# Editing a minibinder against a Wolbachia nuclease

The target is the putative pre-16S rRNA nuclease from *Wolbachia pipientis* wMel.

Target sequence: MLHRNPDEFLKSIPKDKRIMCLDMGEKQIGIAFSDKTQLIATAHSIYHRKNMSKDLGYLHRIFKENESGSMVIGLPLKMDEQETKWCKTIIQFANKIIKKYKVNIYLQDESFSTSIATHTLKITGISITKSKKIDDKISACIILQRTLDKINTIK

Starting minibinder: SREEAESVVKKAVLALRIMKENGSPKAEITEAYFLALGEFESQFDDEEVEKIFRDEYYAILRQ

Predicted complex (target, then binder):
Amino acid sequence: MLHRNPDEFLKSIPKDKRIMCLDMGEKQIGIAFSDKTQLIATAHSIYHRKNMSKDLGYLHRIFKENESGSMVIGLPLKMDEQETKWCKTIIQFANKIIKKYKVNIYLQDESFSTSIATHTLKITGISITKSKKIDDKISACIILQRTLDKINTIK
Amino acid sequence: SREEAESVVKKAVLALRIMKENGSPKAEITEAYFLALGEFESQFDDEEVEKIFRDEYYAILRQ
């Protein structure tokens, strides 16, 4: 099932399994996993895309190898809330995973707010320079942790 | 230098602890960690101090 409601996703999550998260790009996919208690996300790897068939097979293999039971996929939303072409592509990819492997997937919006993070760092004496790009597996980790925060607040 | 790297990590860890004590969600603490880590890596190449920072970060998340 494809979930946009965290309450519905929470009901679908197997106990004692990890949650696998994808940050979808055109050329590569960032990957993160939760722990088995589903409290903390860890950045895992970057997968360099080949084609649809190989991508799906690879993702399912590491999903199983890491003892995962459900999935989160980041959805890059704009302020207008209309689906973009890229969002449609991500949803189609998610639906292919569901059809082939019957995995429950939550779509997590990717709008980050770093203002509290940068402000608190500045107060303690750390100034963040603007030029550092966030790695795709780090993005997947932050996306997953946001979902974990939501579902653990409901419990 | 090692001493400068340790000073940066102490400041970063203090920020993460303040966020934890203020009830910030884990995702915001995670964002702060990776922002600070990126700044650290731009200035230093010190794997031992970086490991200390990572260990402190996970300790804060687990509290």

Every structure and change in binding here is a prediction, not a measurement.

## Round 1: A12S and Y58I

The A12S/Y58I variant is predicted to bind more weakly than the starting design. On binder helix 3, Y58 rests against the target's I40, which the smaller isoleucine hardly reaches. Position 12, on helix 1, only grazes the target either way, so the lost packing is the likelier cause. Neither edit is kept.

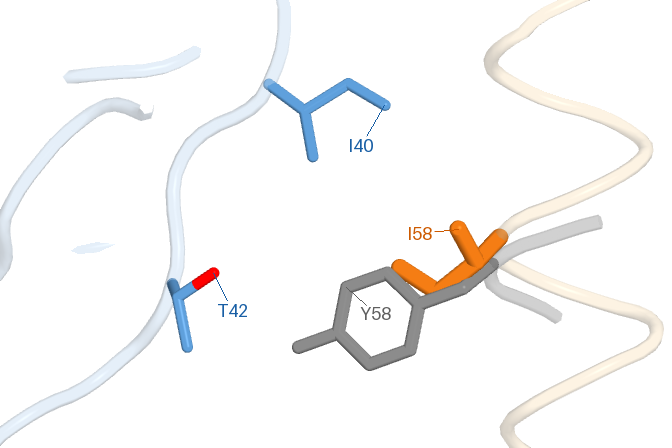
Y58I beside target I40 and T42, with the old side chain gray, the new one orange and target residues blue. These views use one predicted model apiece and draw its polar contacts as dashes; the text goes by what most predictions agree on, which may be fewer bonds.

## Round 2: I18N and K26R

Predicted consequence of I18N and K26R: strengthened binding. On helix 2, arginine keeps the lysine's packing on target Q145 and backbone hydrogen bond to D149, and also reaches target L39. That may outweigh losses on helix 1, where N18 lets go of target T120 and K11 releases target T124 and G125. Both edits carry forward.

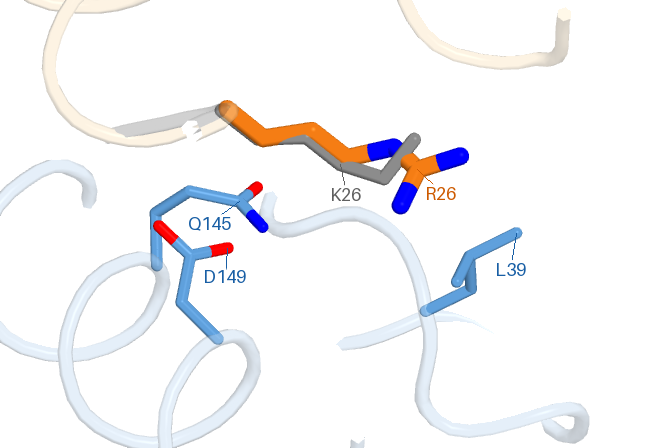
K26R with target L39, Q145 and D149.

## Round 3: E31V and E47L

E31V and E47L versus the best design so far, in predicted binding: advantage to the variant. On helix 2, E31 touches target I142 and forms a salt bridge with R146. Valine gives up the bridge but nestles among target F112, T114, A117 and I142, a largely nonpolar patch that seems to suit it. Position 47, on helix 3, makes no lasting target contact. Both edits stay.

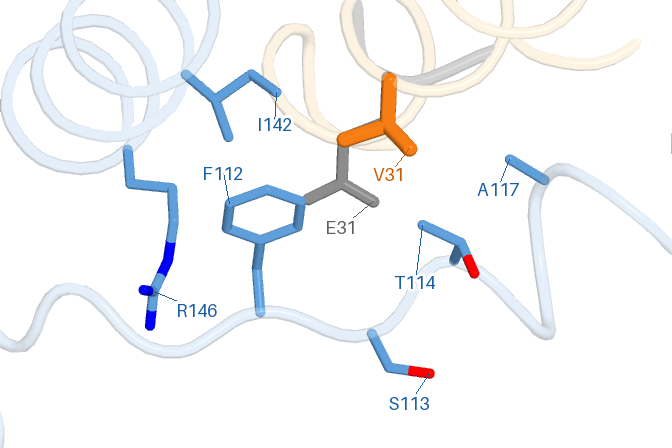
E31V among target F112, T114, A117, I142 and R146.

## Round 4: R26I and F34E

The R26I/F34E variant is expected to bind far more weakly than the best design so far. On helix 2, F34 covers target I138 and C141; glutamate keeps only I138 and brings a charge to a nonpolar surface, probably a costly mismatch. Binder I26 also loses target L39. Both edits are dropped.

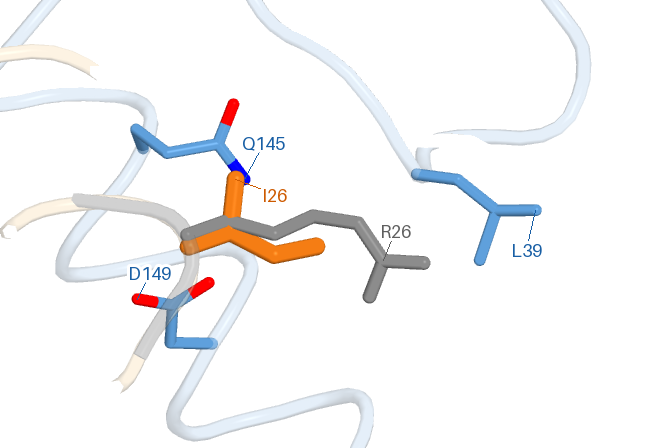
R26I near target L39, Q145 and D149.

## Round 5: S7E and R26L

Modelled consequence of S7E and R26L: preserved binding. Leucine loses target L39 but retains Q145 and the bond to D149, which uses the binder's backbone and so needs no particular side chain. Position 7, on helix 1, stays off the interface. The edits are not adopted.

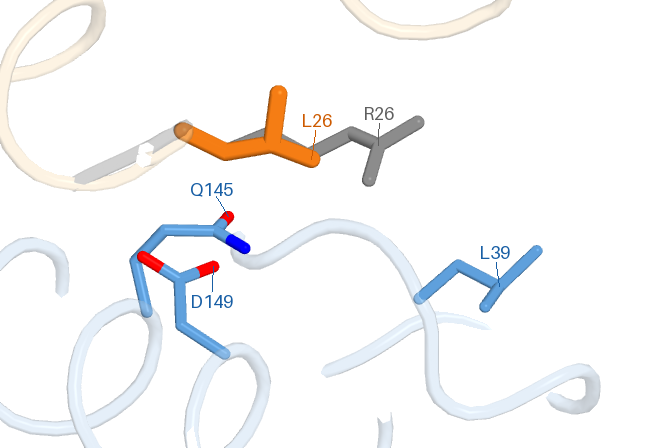
R26L beside target L39, Q145 and D149.

## Round 6: V8F, K11R, R26L and S42D

V8F, K11R, R26L and S42D against the best design so far: a tie in predicted binding. On helix 1, the larger F8 settles on target I126, while R11 adds hydrogen bonds to target T124 and G125. On helix 2, D42 forms salt bridges with target K130 and K133. Binder L26 again misses target L39. The new contacts bring no net gain, and nothing is kept.

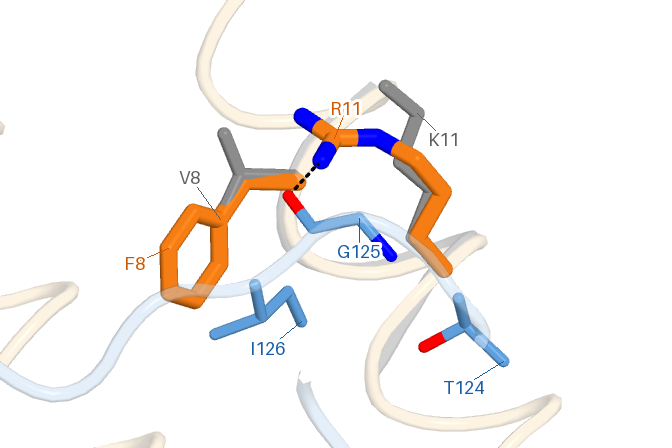
K11R and V8F with target T124, G125 and I126.

## Round 7: N22A and R26L

The N22A/R26L variant is expected to bind on par with the best design so far. Position 22, on helix 1, has no stable target contact before or after. Leucine once more holds target Q145 and D149 without L39, suggesting that the L39 contact is dispensable. The design stays unchanged.

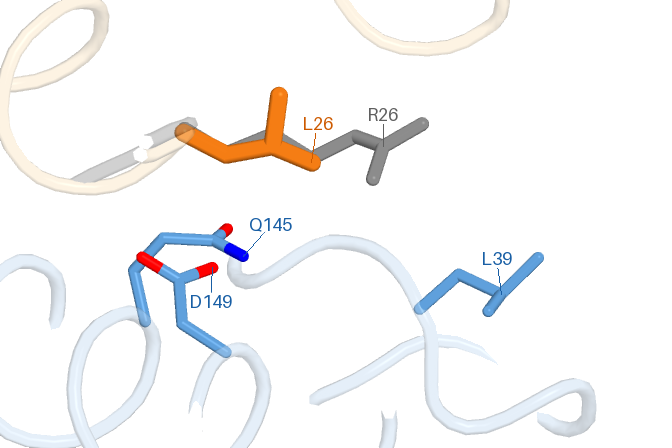
R26L alongside target L39, Q145 and D149.

## Round 8: V31Y and G38Y

Computed consequence of V31Y and G38Y: weakened binding. Y31 trades target F112 for I134, and nearby binder F34 loses target C141. Further along helix 2, Y38 leans on target K132, which glycine only brushed. The two bulky rings may disturb how the helix sits, and both are discarded.

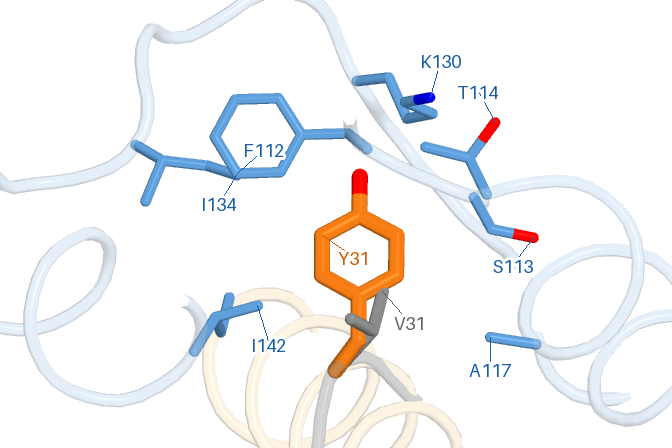
V31Y among target F112, T114, A117, I134 and I142.

## Round 9: G38D and L61Y

G38D and L61Y versus the best design so far: a large predicted binding advantage to the existing design. Beforehand, G38 skims target K132, and L61 on helix 3 lies against target I40. The variant cannot be placed reliably on the target, so contacts cannot explain the drop. Neither edit stays.

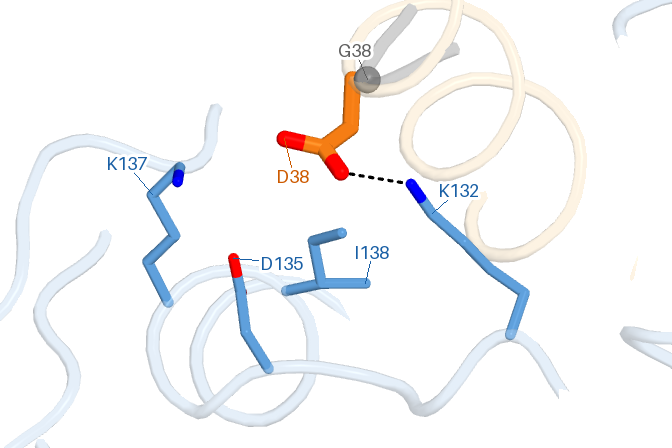
G38D near target K132, D135, K137 and I138, with the old binder laid onto the new pose.

## Round 10: K11R, R26K, V31E and I52T

The K11R/R26K/V31E/I52T variant is predicted to bind far more weakly than the best design so far. Glutamate at 31 hydrogen-bonds to target S113 and T114 but abandons valine's nonpolar contacts, plausibly the main cost. K26 loses target L39, R11 keeps target I126, and position 52 on helix 3 remains off the interface. All four are dropped.

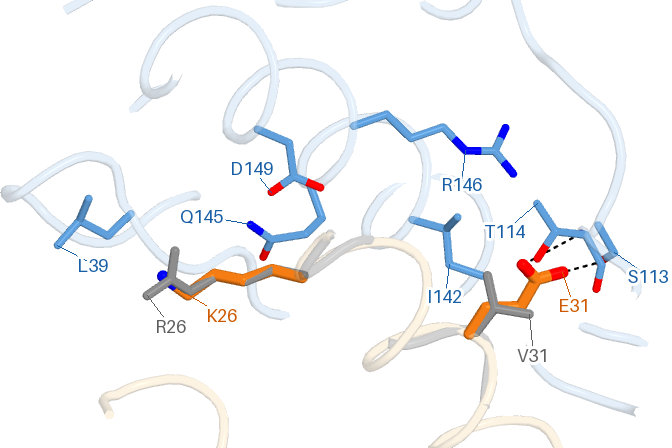
V31E and R26K with target L39, S113, T114, I142, Q145 and D149.

## Round 11: K11N, N18Y, P25K and R26W

Expected consequence of K11N, N18Y, P25K and R26W: greatly weakened binding. The edited sites offer little explanation: W26 keeps arginine's partners, Y18 gains target T120, and N11 adds a backbone bond to target T124. Elsewhere, binder V31 loses target F112 and binder A32 loses target L121. Removing the rigid loop proline at 25 might shift helix 2, but that is conjecture. Nothing carries forward.

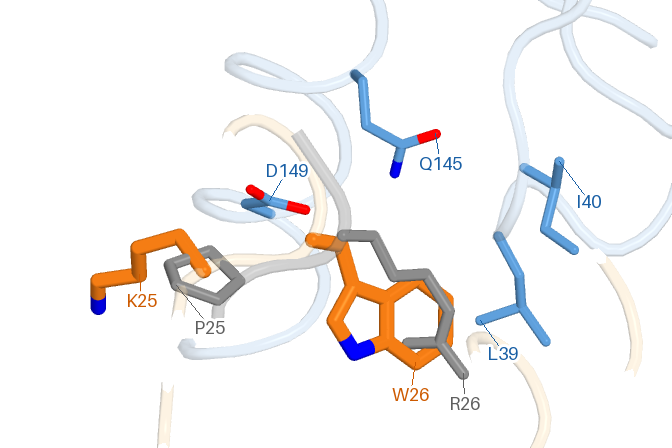
R26W and P25K near target L39, I40, Q145 and D149.

## Round 12: E41Q and R62Y

E41Q and R62Y against the best design so far, in modelled binding: a tie. On helix 3, tyrosine preserves arginine's contact with target I40 and adds a hydrogen bond to target D35, which may merely replace one with water. Binder position 41, on helix 2, has no steady partner either way. Neither edit is retained.

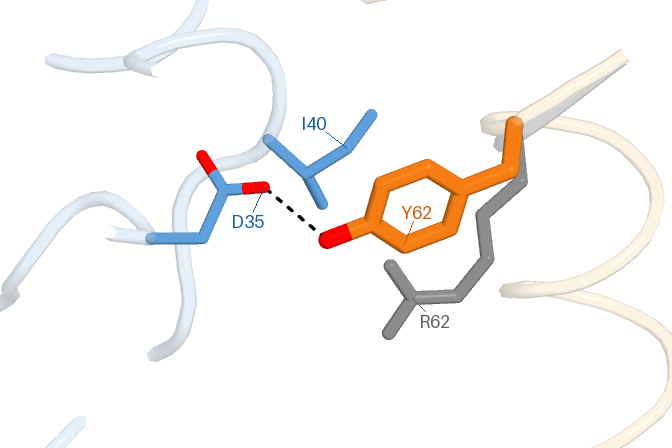
R62Y beside target D35 and I40.

## Round 13: K11R, R26K, V31L and S42D

The K11R/R26K/V31L/S42D variant is predicted to show weaker binding than the best design so far. R11 gains bonds to target T124 and D42 pairs with target K130, while K26 loses target L39. L31 keeps valine's partners, but binder A32 and L35 lose target A117 and T114, respectively. Perhaps the longer leucine props helix 2 away. The set is dropped.

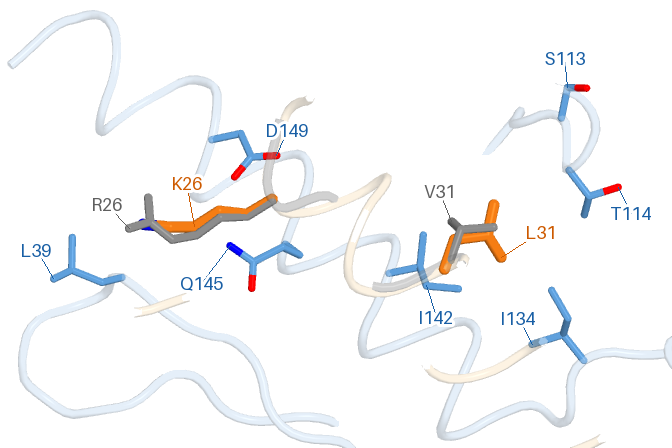
V31L and R26K with target L39, T114, I142, Q145 and D149.

## Round 14: K11L, M19H, A32N and Y58M

Consequence of K11L, M19H, A32N and Y58M: much weaker predicted binding. On helix 2, the small A32 fits against target A117 and L121. Asparagine makes new hydrogen bonds but loses L121, and neighbouring binder V31 loses target F112 and T114, which suggests crowding. L11 swaps target I126 for T124, H19 bonds to target T120, and M58 holds target I40. No single cause is isolated, and none of the edits stays.

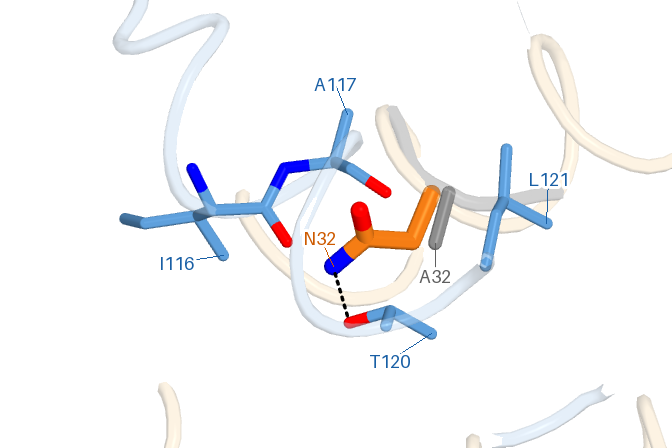
A32N among target I116, A117, T120 and L121.

## Round 15: R26K and R54E

R26K and R54E versus the best design so far: level in computed binding. Lysine gives up target L39 but holds Q145 and D149, and position 54 on helix 3 makes no lasting contact. This tie cautions against crediting arginine alone for round 2. The design is unchanged.

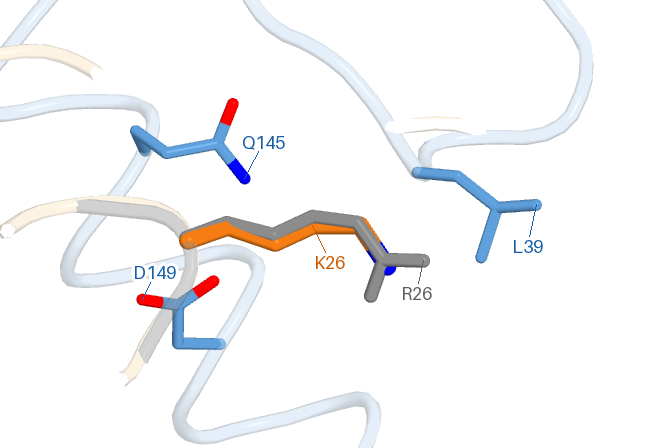
R26K near target L39, Q145 and D149.

## Round 16: S1G, V8F, K11R and S42D

The S1G/V8F/K11R/S42D variant is expected to bind slightly more strongly than the best design so far. F8 covers target I126, which valine hardly reached, R11 adds hydrogen bonds to target T124 and G125, and D42 gains a salt bridge with target K132. The terminal G1 has no steady partner. Round 6 tied with R26L in place of S1G, so any benefit from the shared edits looks small. All four are kept.

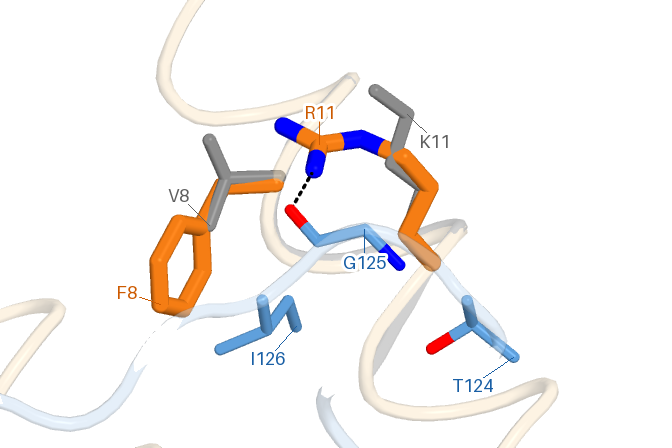
K11R and V8F beside target T124, G125 and I126.

## Round 17: M19L, A32Y, D42E and L61S

Modelled consequence of M19L, A32Y, D42E and L61S: sharply weakened binding. Y32 keeps target A117 and L121 and adds T120, but may be too bulky for the site. S61 nearly loses target I40, removing nonpolar packing. L19 and E42 retain their predecessors' partners, leaving positions 32 and 61 the likelier causes. The edits are discarded.

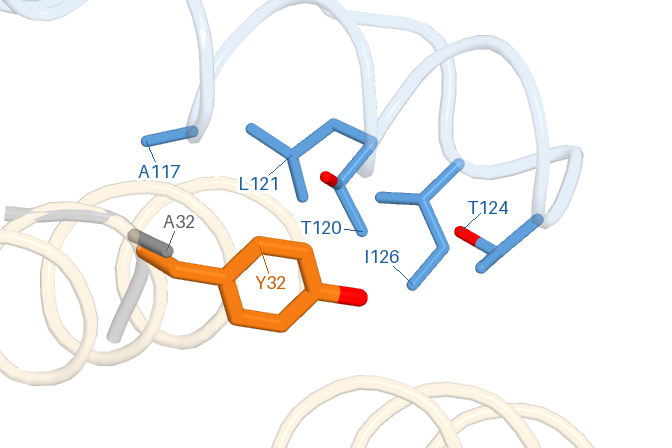
A32Y among target A117, T120, L121, T124 and I126.

## What this target wants from a binder

The best design overall comes from round 16 and is predicted to bind far better than the start, with a confidently modelled interface. It carries S1G, V8F, K11R, I18N, K26R, E31V, S42D and E47L.

Final design: GREEAESFVKRAVLALRNMKENGSPRAEITVAYFLALGEFEDQFDDLEVEKIFRDEYYAILRQ

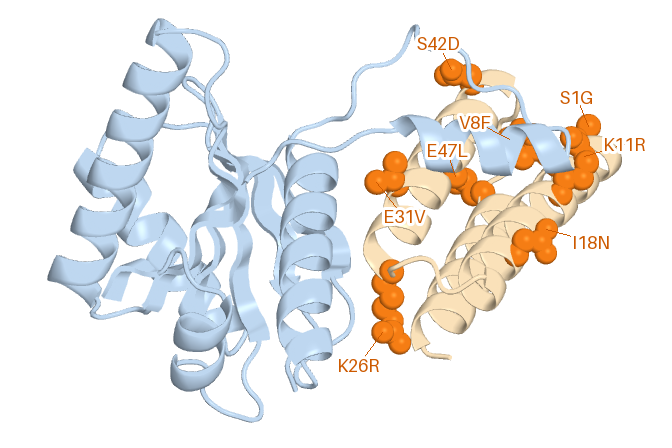
The final complex, with the target pale blue, the binder pale orange and side chains that differ from the start as orange spheres.

The predictions favor a close nonpolar fit along binder helix 2: compact V31 against target F112, T114, A117 and I142, small A32 against A117 and L121, and aromatic F34 over I138 and C141. Polar contacts flank this core, with the binder backbone at 26 and 27 bonding to target D149 and binder E39 to target T129. Position 26 appears to accept arginine, lysine or leucine.

On helix 3, the predictions favor large hydrophobic side chains, Y58 and L61, around target I40. Binder F8 and R11 near target T124 to I126, together with an acidic D42 near the target's lysines, may add a little.

Because edits came in groups, the warnings are inferences: avoid glutamate at 31 or 34, larger residues at 31 or 32, and smaller ones at 58 or 61. Both variants replacing G38 also fare worse. Extra hydrogen bonds do not appear to rescue predicted binding once the central packing is disturbed.